The target is ribosomal RNA small subunit methyltransferase G from Helicobacter.

Target sequence: MNLSTLAPYIDKNLDLQTIKQNLNLYTTILLEWNQTHNLTGAQSAQDIQKNIIDSLYPLCFLRDFELCLDVGSGAGFPAIALAIAKPKQEFILSEPRAKRAAFLLFVKQKLKLHNIHIEKKSIQEIHTKADLITSRAVMPTSKLLHLCSKNLTHNGYYLLYKGELSATLPNNLKSQIFKRDERIYLYIKGEI

Starting minibinder: HDTDELYDRLQRLIRQLAGSADDDDSEDDDAFWELIVEFLKQADSGRPIDEAIRKLERFLARRR

Predicted starting complex, target first:
């Protein structure tokens, strides 16, 4: 997996080779589970590695954060990839579906990711405040912002992974759009 | 105890669960995954997992 363009933005206190090893092990586990349980549309290691790079790209523009809350974590994009690259930051993964929560817990245990905390809960059931909220879930931006406003700290940000530019930006919040290949990233500042 | 051996056993049990075209929301599959979640949470906390493993094995035996 080629991380050369992202290396300056990954935690420099960690061996980059250790991060690559953990990302490769995550890829292997996801391939194995996906063969029998259909966790993701990715069909190959290359597809998963592409999703990992897409997940990590925002490290080029994200402000520093202490706690990330990932909404609808699914097969772990973006939160597992981010947590492997940022082992000093804490991650809460909201995933209400049992199979997907089981997968995330298995990855946590196998990779010994102590900075990840899986909540088998929908976002409505989580009361923790975070300074970064991420999601790649298929949910309208306005609905996500409405559901998660209680969960964002003062001066916190939303980072939304979108597959198309048709997403509606909020009128009342400062936002930026970043693009890499076919991926769209909405970076939205919460209320002050 | 060898936690790597327990996770390898769990991986094999997970492979034994037959997927179906309509299975992500089936009651039997959801019950299995709830047991897996309970096992993994107990392992994460360092609590005894023997009963959770036995529940999983009984669940799989009943599906045969």
């Amino acid at each position: 997996m080629n991380l050369s363009t992202l290396a300056p933005y990954i935690d420099k206190n960690l061996d980059l080779q250790t991060i690559k090893q953990n990302l490769n092990l995550y890829t292997t586990i996801l391939l194995e589970w996906n063969q029998t349980h259909n966790l993701t549309g990715a069909q190959s290691a290359q597809d998963i590695q592409k999703n990992i790079i897409d997940s990590l790209y925002p490290l080029c523009f994200l402000r520093d954060f202490e706690l990330c809350l990932d909404v609808g974590s699914g097969a772990g994009f973006p939160a597992i990839a981010l947590a492997i690259a940022k082992p000093k930051q804490e991650f809460i993964l909201s995933e209400p579906r049992a199979k997907r929560a089981a997968f995330l817990l298995f990855v946590k245990q196998k990779l010994k990711l102590h900075n990840i905390h899986i909540e088998k809960k929908s976002i409505q059931e989580i009361h923790t405040k975070a300074d970064l909220i991420t999601s790649r879930a298929v949910m309208p931006t306005s609905k996500l912002l409405h559901l998660c406003s209680k969960n964002l700290t003062h001066n916190g940000y939303y980072l939304l992974y979108k597959g198309e530019l048709s997403a509606t930006l909020p009128n009342n919040l400062k936002s930026q759009i970043f693009k890499r290949d076919e991926r769209i990233y909405l970076y939205i500042k919460g209320e002050i | 105890h060898d936690t790597d051996e327990l996770y390898d056993r769990l991986q094999r049990l997970i492979r034994q669960l037959a997927g179906s075209a309509d299975d992500d929301d089936s009651e039997d599959d959801d019950a299995f995954w709830e047991l897996i979640v309970e096992f993994l949470k107990q392992a994460d906390s360092g609590r005894p997992i023997d009963e959770a493993i036995r529940k999983l094995e009984r669940f799989l035996a009943r599906r045969r």

Every structure and binding outcome here is predicted by computation, and none has been measured.

## Design 1: the second helix

We begin with E34M+V37W, which performs about like the starting sequence in silico. Binder Met34 gives up glutamate's salt bridge to target Lys120, though it lies against that side chain. The bulky Trp37 reaches target Ile118 but leaves Ala98 and Ala102. Gains and losses may simply cancel, and we keep the start as our parent sequence.

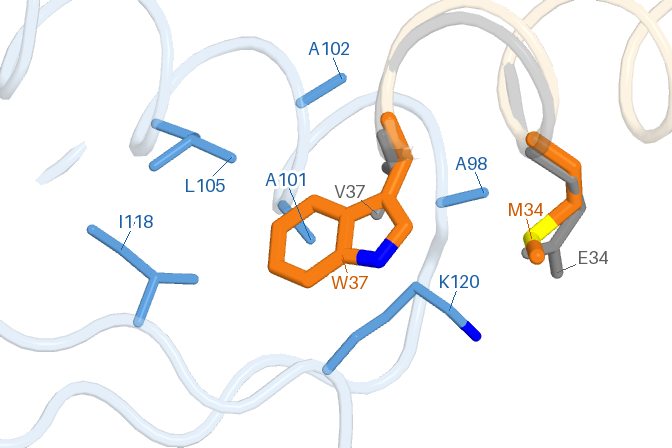
V37W and E34M near target Ala98, Ala102, Ile118 and Lys120, with old side chains in gray, new ones in orange and target residues in blue. In every panel, a dashed line is a polar contact in that particular model; a bond that most other predictions lack is treated as absent in the text.

## Design 2: both helices

Q11F+L17K+L40V+D44G is disfavored by the calculation. On the first helix, Phe11 trades a hydrogen bond to target Glu32 for broader packing, while position 17 still only grazes target His37. On the second, the shorter Val40 no longer reaches target Ala102 or Phe106, and Gly44 forfeits a salt bridge to Lys108 and a hydrogen bond to Gln109. Trimming these two side chains is a plausible cost, so far as we can tell from a combined change. The parent sequence stays.

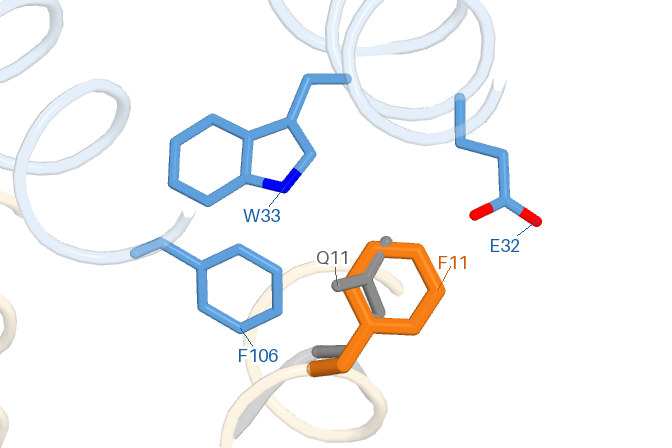
Q11F beside target Glu32, Trp33 and Phe106.

## Design 3: around target Trp33 and His37

I14K+S20V+W33F+V37I is predicted to boost binding. Binder Lys14 rests against target Trp33 and His37 as isoleucine did, and adds hydrogen bonds to Thr36 and, through backbone, His37. Lysine can do both jobs because it has a greasy stem and a polar tip.

Binder Phe33 keeps the same partners as the larger tryptophan, Ile37 settles on a narrower patch at target Ala101 and Ala102, and Val20 in the loop makes no lasting contact. The hydrogen bonds may help, but we cannot apportion the credit. All four substitutions enter the parent sequence.

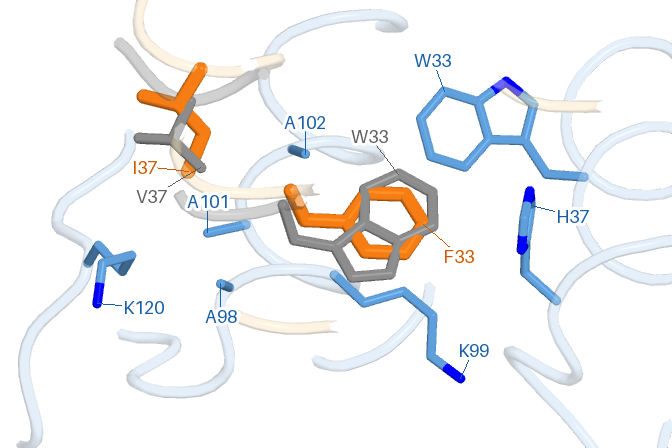
W33F and V37I with target Trp33, His37, Ala98, Lys99, Ala101 and Ala102.

## Design 4: positions 4, 18, 33 and 41

With D4S+A18I+F33N+K41R, the design underperforms badly in silico. It yields no reliable bound structure, so we must reason from the parent sequence. There, binder Phe33 spans target Trp33, His37, Ala98, Lys99 and Ala102, a surface that small, polar asparagine probably cannot cover. Serine also removes the charge that pairs Asp4 with target Lys110, and Ile18 adds bulk next to Thr36. We carry none of these forward.

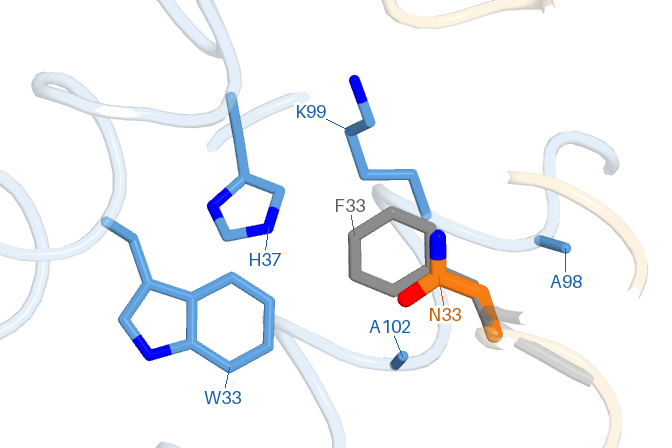
F33N amid target Trp33, His37, Ala98, Lys99 and Ala102.

## Design 5: positions 17 and 29

The calculation favors L17I+D29E. Binder Asp29 had no stable partner, whereas glutamate, one carbon longer, lies along target Lys99 and forms a salt bridge with it. In the loop, binder Asp25 also picks up target Arg100. Meanwhile, Ile17 has less contact with target His37 than leucine had, and Lys14 loses its bond to Thr36. Better pairing with this basic stretch of the target is the likelier explanation. Both substitutions join the parent sequence.

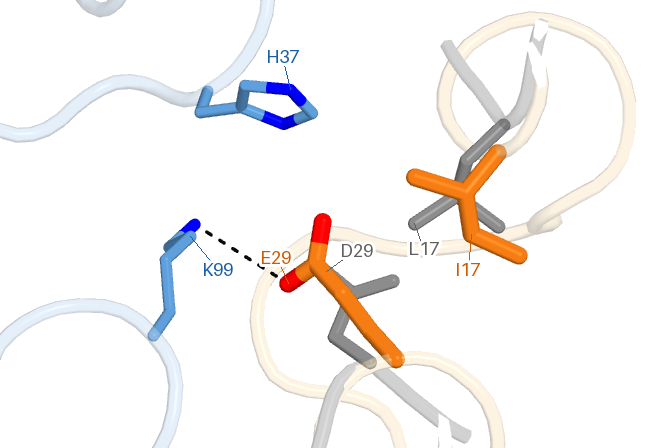
D29E and L17I with target Lys99 and His37.

## Design 6: positions 17, 29, 34 and 40

I17M+E29A+E34F+L40K is predicted to diminish binding sharply, and the binder cannot be placed with confidence. The substitutions at 29 and 34 remove the acids that paired with target Lys99 and Lys120. Lys40 puts a charge where leucine nestled against target Leu105 and Phe106, which could be costly in such a greasy spot. Position 17 had little contact to lose. We return to the parent sequence.

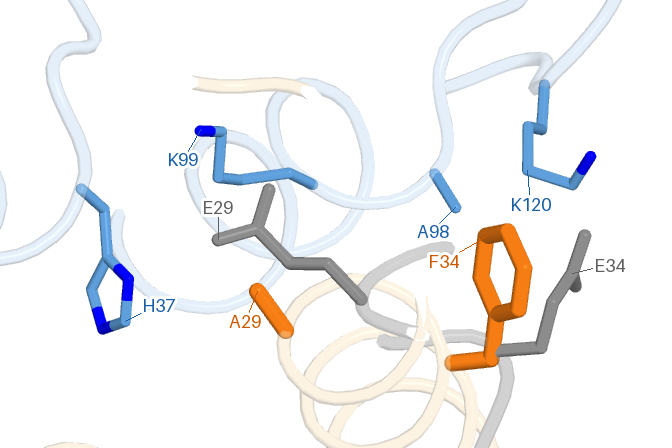
E34F and E29A laid onto the earlier design's pose, near target Ala98, Lys99 and Lys120.

## Design 7: the first helix and the acidic stretch

Next comes Y7I+A18L+D25E+D30Y, strongly disfavored by the calculation. With no dependable pose to inspect, consider what is replaced. Binder Tyr7 lay across target Phe106, Gln109 and Lys110, and isoleucine lacks its flat ring. Tyr30 cannot reproduce aspartate's salt bridge to target Arg97. Glu25 keeps the loop's charge but changes its reach, and Leu18 may crowd target Thr36. Any of these could matter, and the parent sequence stands.

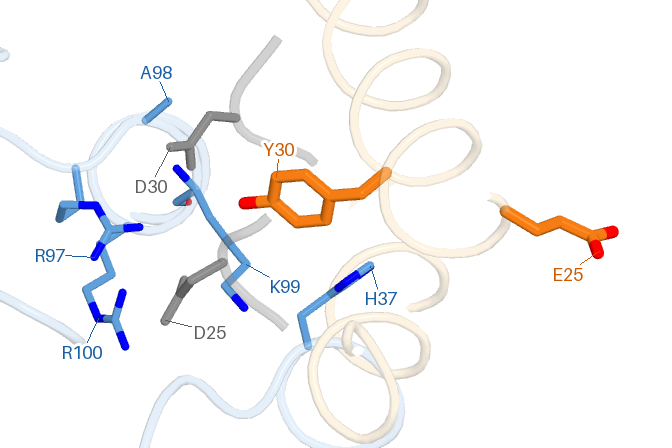
D25E and D30Y laid onto the earlier design's pose, beside target Arg97, Lys99 and Arg100.

## Design 8: positions 7, 14, 25 and 40

Y7K+K14Y+D25W+L40H falls far below the parent sequence in silico, leaving the binding arrangement uncertain. Binder Tyr7 and Leu40 both touched target Phe106, and both become more polar. Tyr14 puts a rigid ring where flexible lysine met target Trp33 and His37. Trp25 removes an acid that engaged target Arg97, Lys99 and Arg100. Hydrophobic packing and charge pairing may therefore suffer together, and we discard the set.

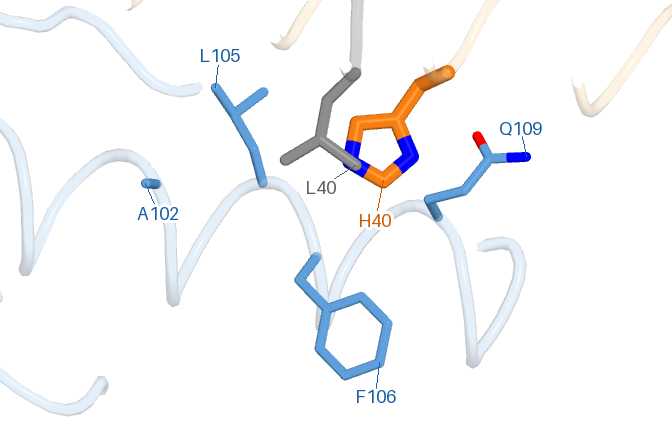
L40H beside target Ala102, Leu105, Phe106 and Gln109.

## Design 9: positions 14, 34, 37 and 40

For K14N+E34R+I37Y+L40M, the prediction is much diminished binding. Asn14 still hydrogen bonds to target His37, Tyr37 touches more of the target than isoleucine did, and Met40 keeps leucine's contacts with Leu105 and Phe106. But binder Arg34 now sits near target Lys120, turning an attraction into a likely repulsion. Binder Leu10 also slips off target Phe106, and Phe33 off Ala102. The charge reversal is a natural suspect, though it is not tested alone. The parent sequence is unchanged.

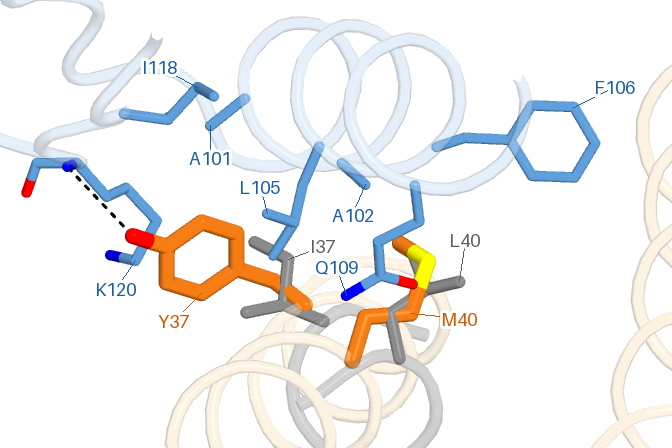
I37Y and L40M with target Ala101, Ala102, Leu105, Phe106 and Lys120.

## Design 10: positions 7, 11 and 30

Y7F+Q11I+D30E outperforms the parent sequence in silico. Phe7 retains the ring's contacts with target Phe106, Gln109 and Lys110, suggesting that tyrosine's hydrogen bond to Gln109 is dispensable. Ile11 exchanges glutamine's hydrogen bonds for packing against target Glu32 and Trp33, while staying on Phe106. Glu30 switches its salt bridge from target Arg97 to Lys120 and hydrogen bonds to the backbone of Ala98. Both the nonpolar cover and the longer acid may contribute, and all three substitutions are carried forward.

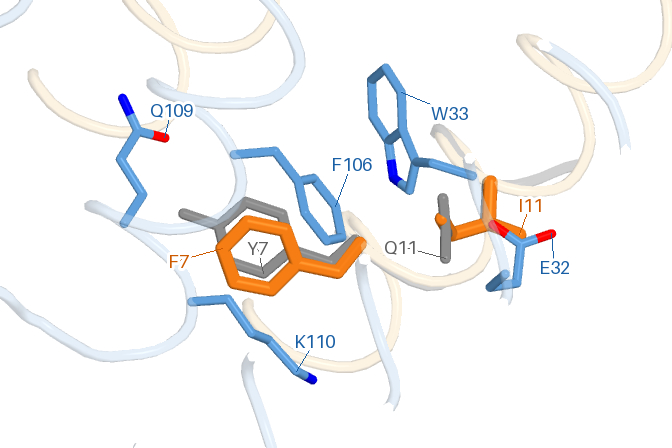
Y7F and Q11I against target Glu32, Trp33, Phe106, Gln109 and Lys110.

## Design 11: two aspartates

D4E+D23N leaves predicted binding essentially unchanged. Binder Glu4 makes the same salt bridge to target Lys110 as aspartate, so either length of acid seems to serve. Position 23, in the loop, has no persistent contact before or after. We stay with the parent sequence.

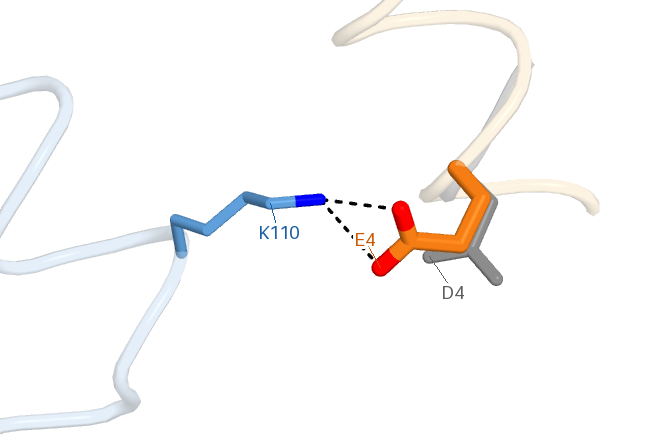
D4E next to target Lys110.

## Design 12: positions 14, 18, 37 and 40

The calculation heavily disfavors K14M+A18L+I37M+L40H and finds no convincing pose. Methionine mimics the stem of binder Lys14, but lacks the tip that bonded to target Glu32 and His37. Met37 replaces a compact, branched side chain over target Ala98, Ala101 and Ala102. His40 and Leu18 have each appeared in another poorly performing design, which raises suspicion without convicting either. None is retained.

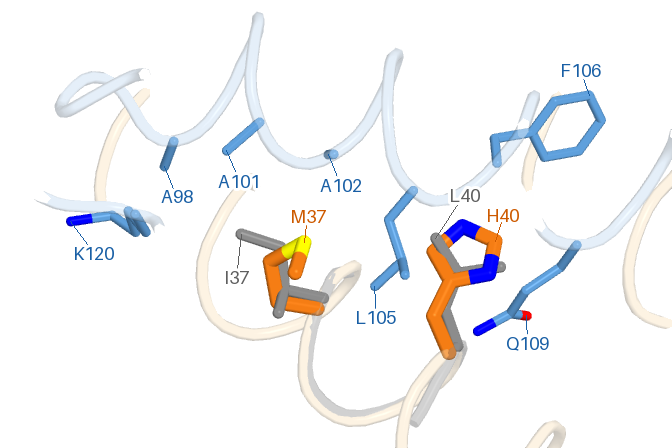
L40H and I37M laid onto the earlier design's pose, near target Ala98, Ala101, Ala102, Leu105 and Phe106.

## Design 13: positions 7 and 44

F7W+D44N underperforms in silico. Locally, little changes: Trp7 meets the same target residues as phenylalanine, and Asn44 still touches target Gln109. Along the first helix, however, binder Asp4 loses its salt bridge to target Lys110, and Ile11 loses Trp33 and Phe106. Perhaps the larger ring nudges that helix away, although the lost charge at 44 could also matter. We keep the parent sequence.

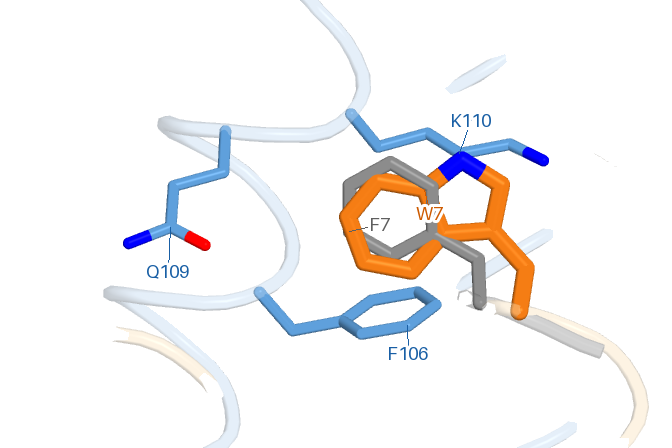
F7W with target Phe106, Gln109 and Lys110.

## Design 14: positions 11, 34 and 40

Predicted binding drops steeply with I11V+E34M+L40R. The smaller Val11 no longer reaches target Glu32, and Met34 cannot form the salt bridge to Lys120. Arg40 hydrogen bonds to target Gln109 but abandons Phe106, as does binder Leu10. Since E34M was tolerated in design 1, albeit in different company, the charge at 40 looks the more likely problem. This set is dropped too.

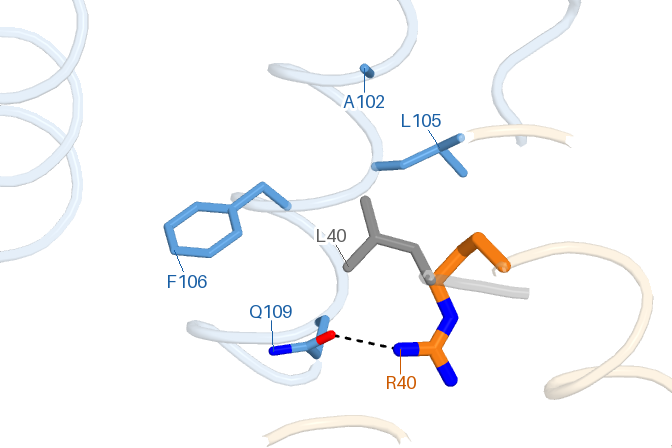
L40R among target Ala102, Leu105, Phe106 and Gln109.

## Design 15: positions 29 and 40

E29R+L40F is strongly disfavored by the calculation. Binder Arg29 loses the salt bridge to target Lys99 and hydrogen bonds to His37 instead. Phe40 keeps leucine's neighbors but not the backbone hydrogen bond to target Gln109, and binder Glu30 loses its hydrogen bond to Ala98. A positive charge probably suits this basic region poorly, and the bigger ring may disturb how the helix sits. Neither substitution is kept.

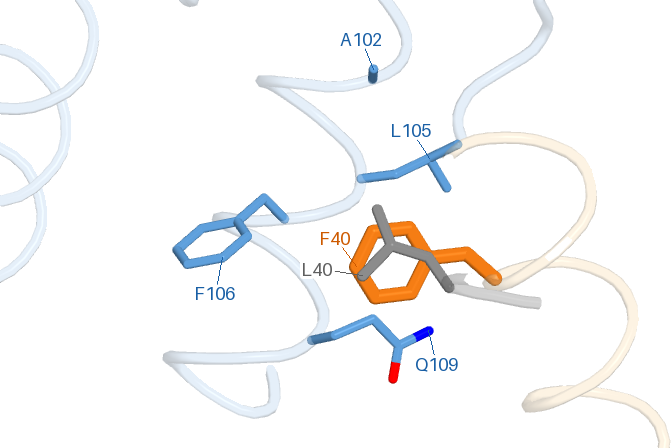
L40F beside target Ala102, Leu105, Phe106 and Gln109.

## What the predictions favor

The best sequence is design 10, which accumulates the substitutions of designs 3, 5 and 10. It far outperforms the start in silico, with a confidently modelled interface.

Final sequence: HDTDELFDRLIRLKRQIAGVADDDDSEDEEAFFELIIEFLKQADSGRPIDEAIRKLERFLARRR

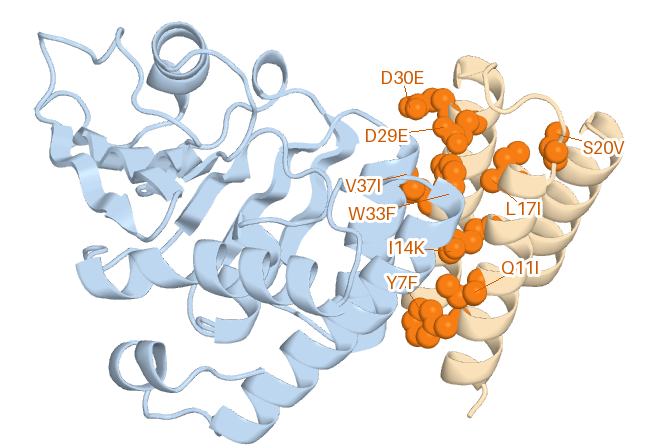
The whole final complex, with the target in pale blue, the binder in pale orange and side chains that differ from the start as orange spheres.

So what does this target want? The predictions favor a hydrophobic center. Binder Phe7, Leu10, Ile11 and Leu40 gather around target Phe106, an aromatic ring at binder 33 spans target Trp33, His37 and Ala102, and Ile36 and Ile37 cover the alanine patch. At binder 14, they favor lysine, whose stem packs while its tip bonds to target Glu32 and His37.

Around that center, they favor acids facing the target's lysines: aspartate or glutamate at binder 4 for Lys110, Glu29 for Lys99, and Glu30 and Glu34 for Lys120.

The cautions come from combined substitutions, so they are inferences. Keep leucine at 40, since every design replacing it underperforms in silico. Avoid positive charges at 29 and 34, a small polar residue at 33 and extra bulk at 18. At 7, the predictions favor a ring no larger than phenylalanine's or tyrosine's.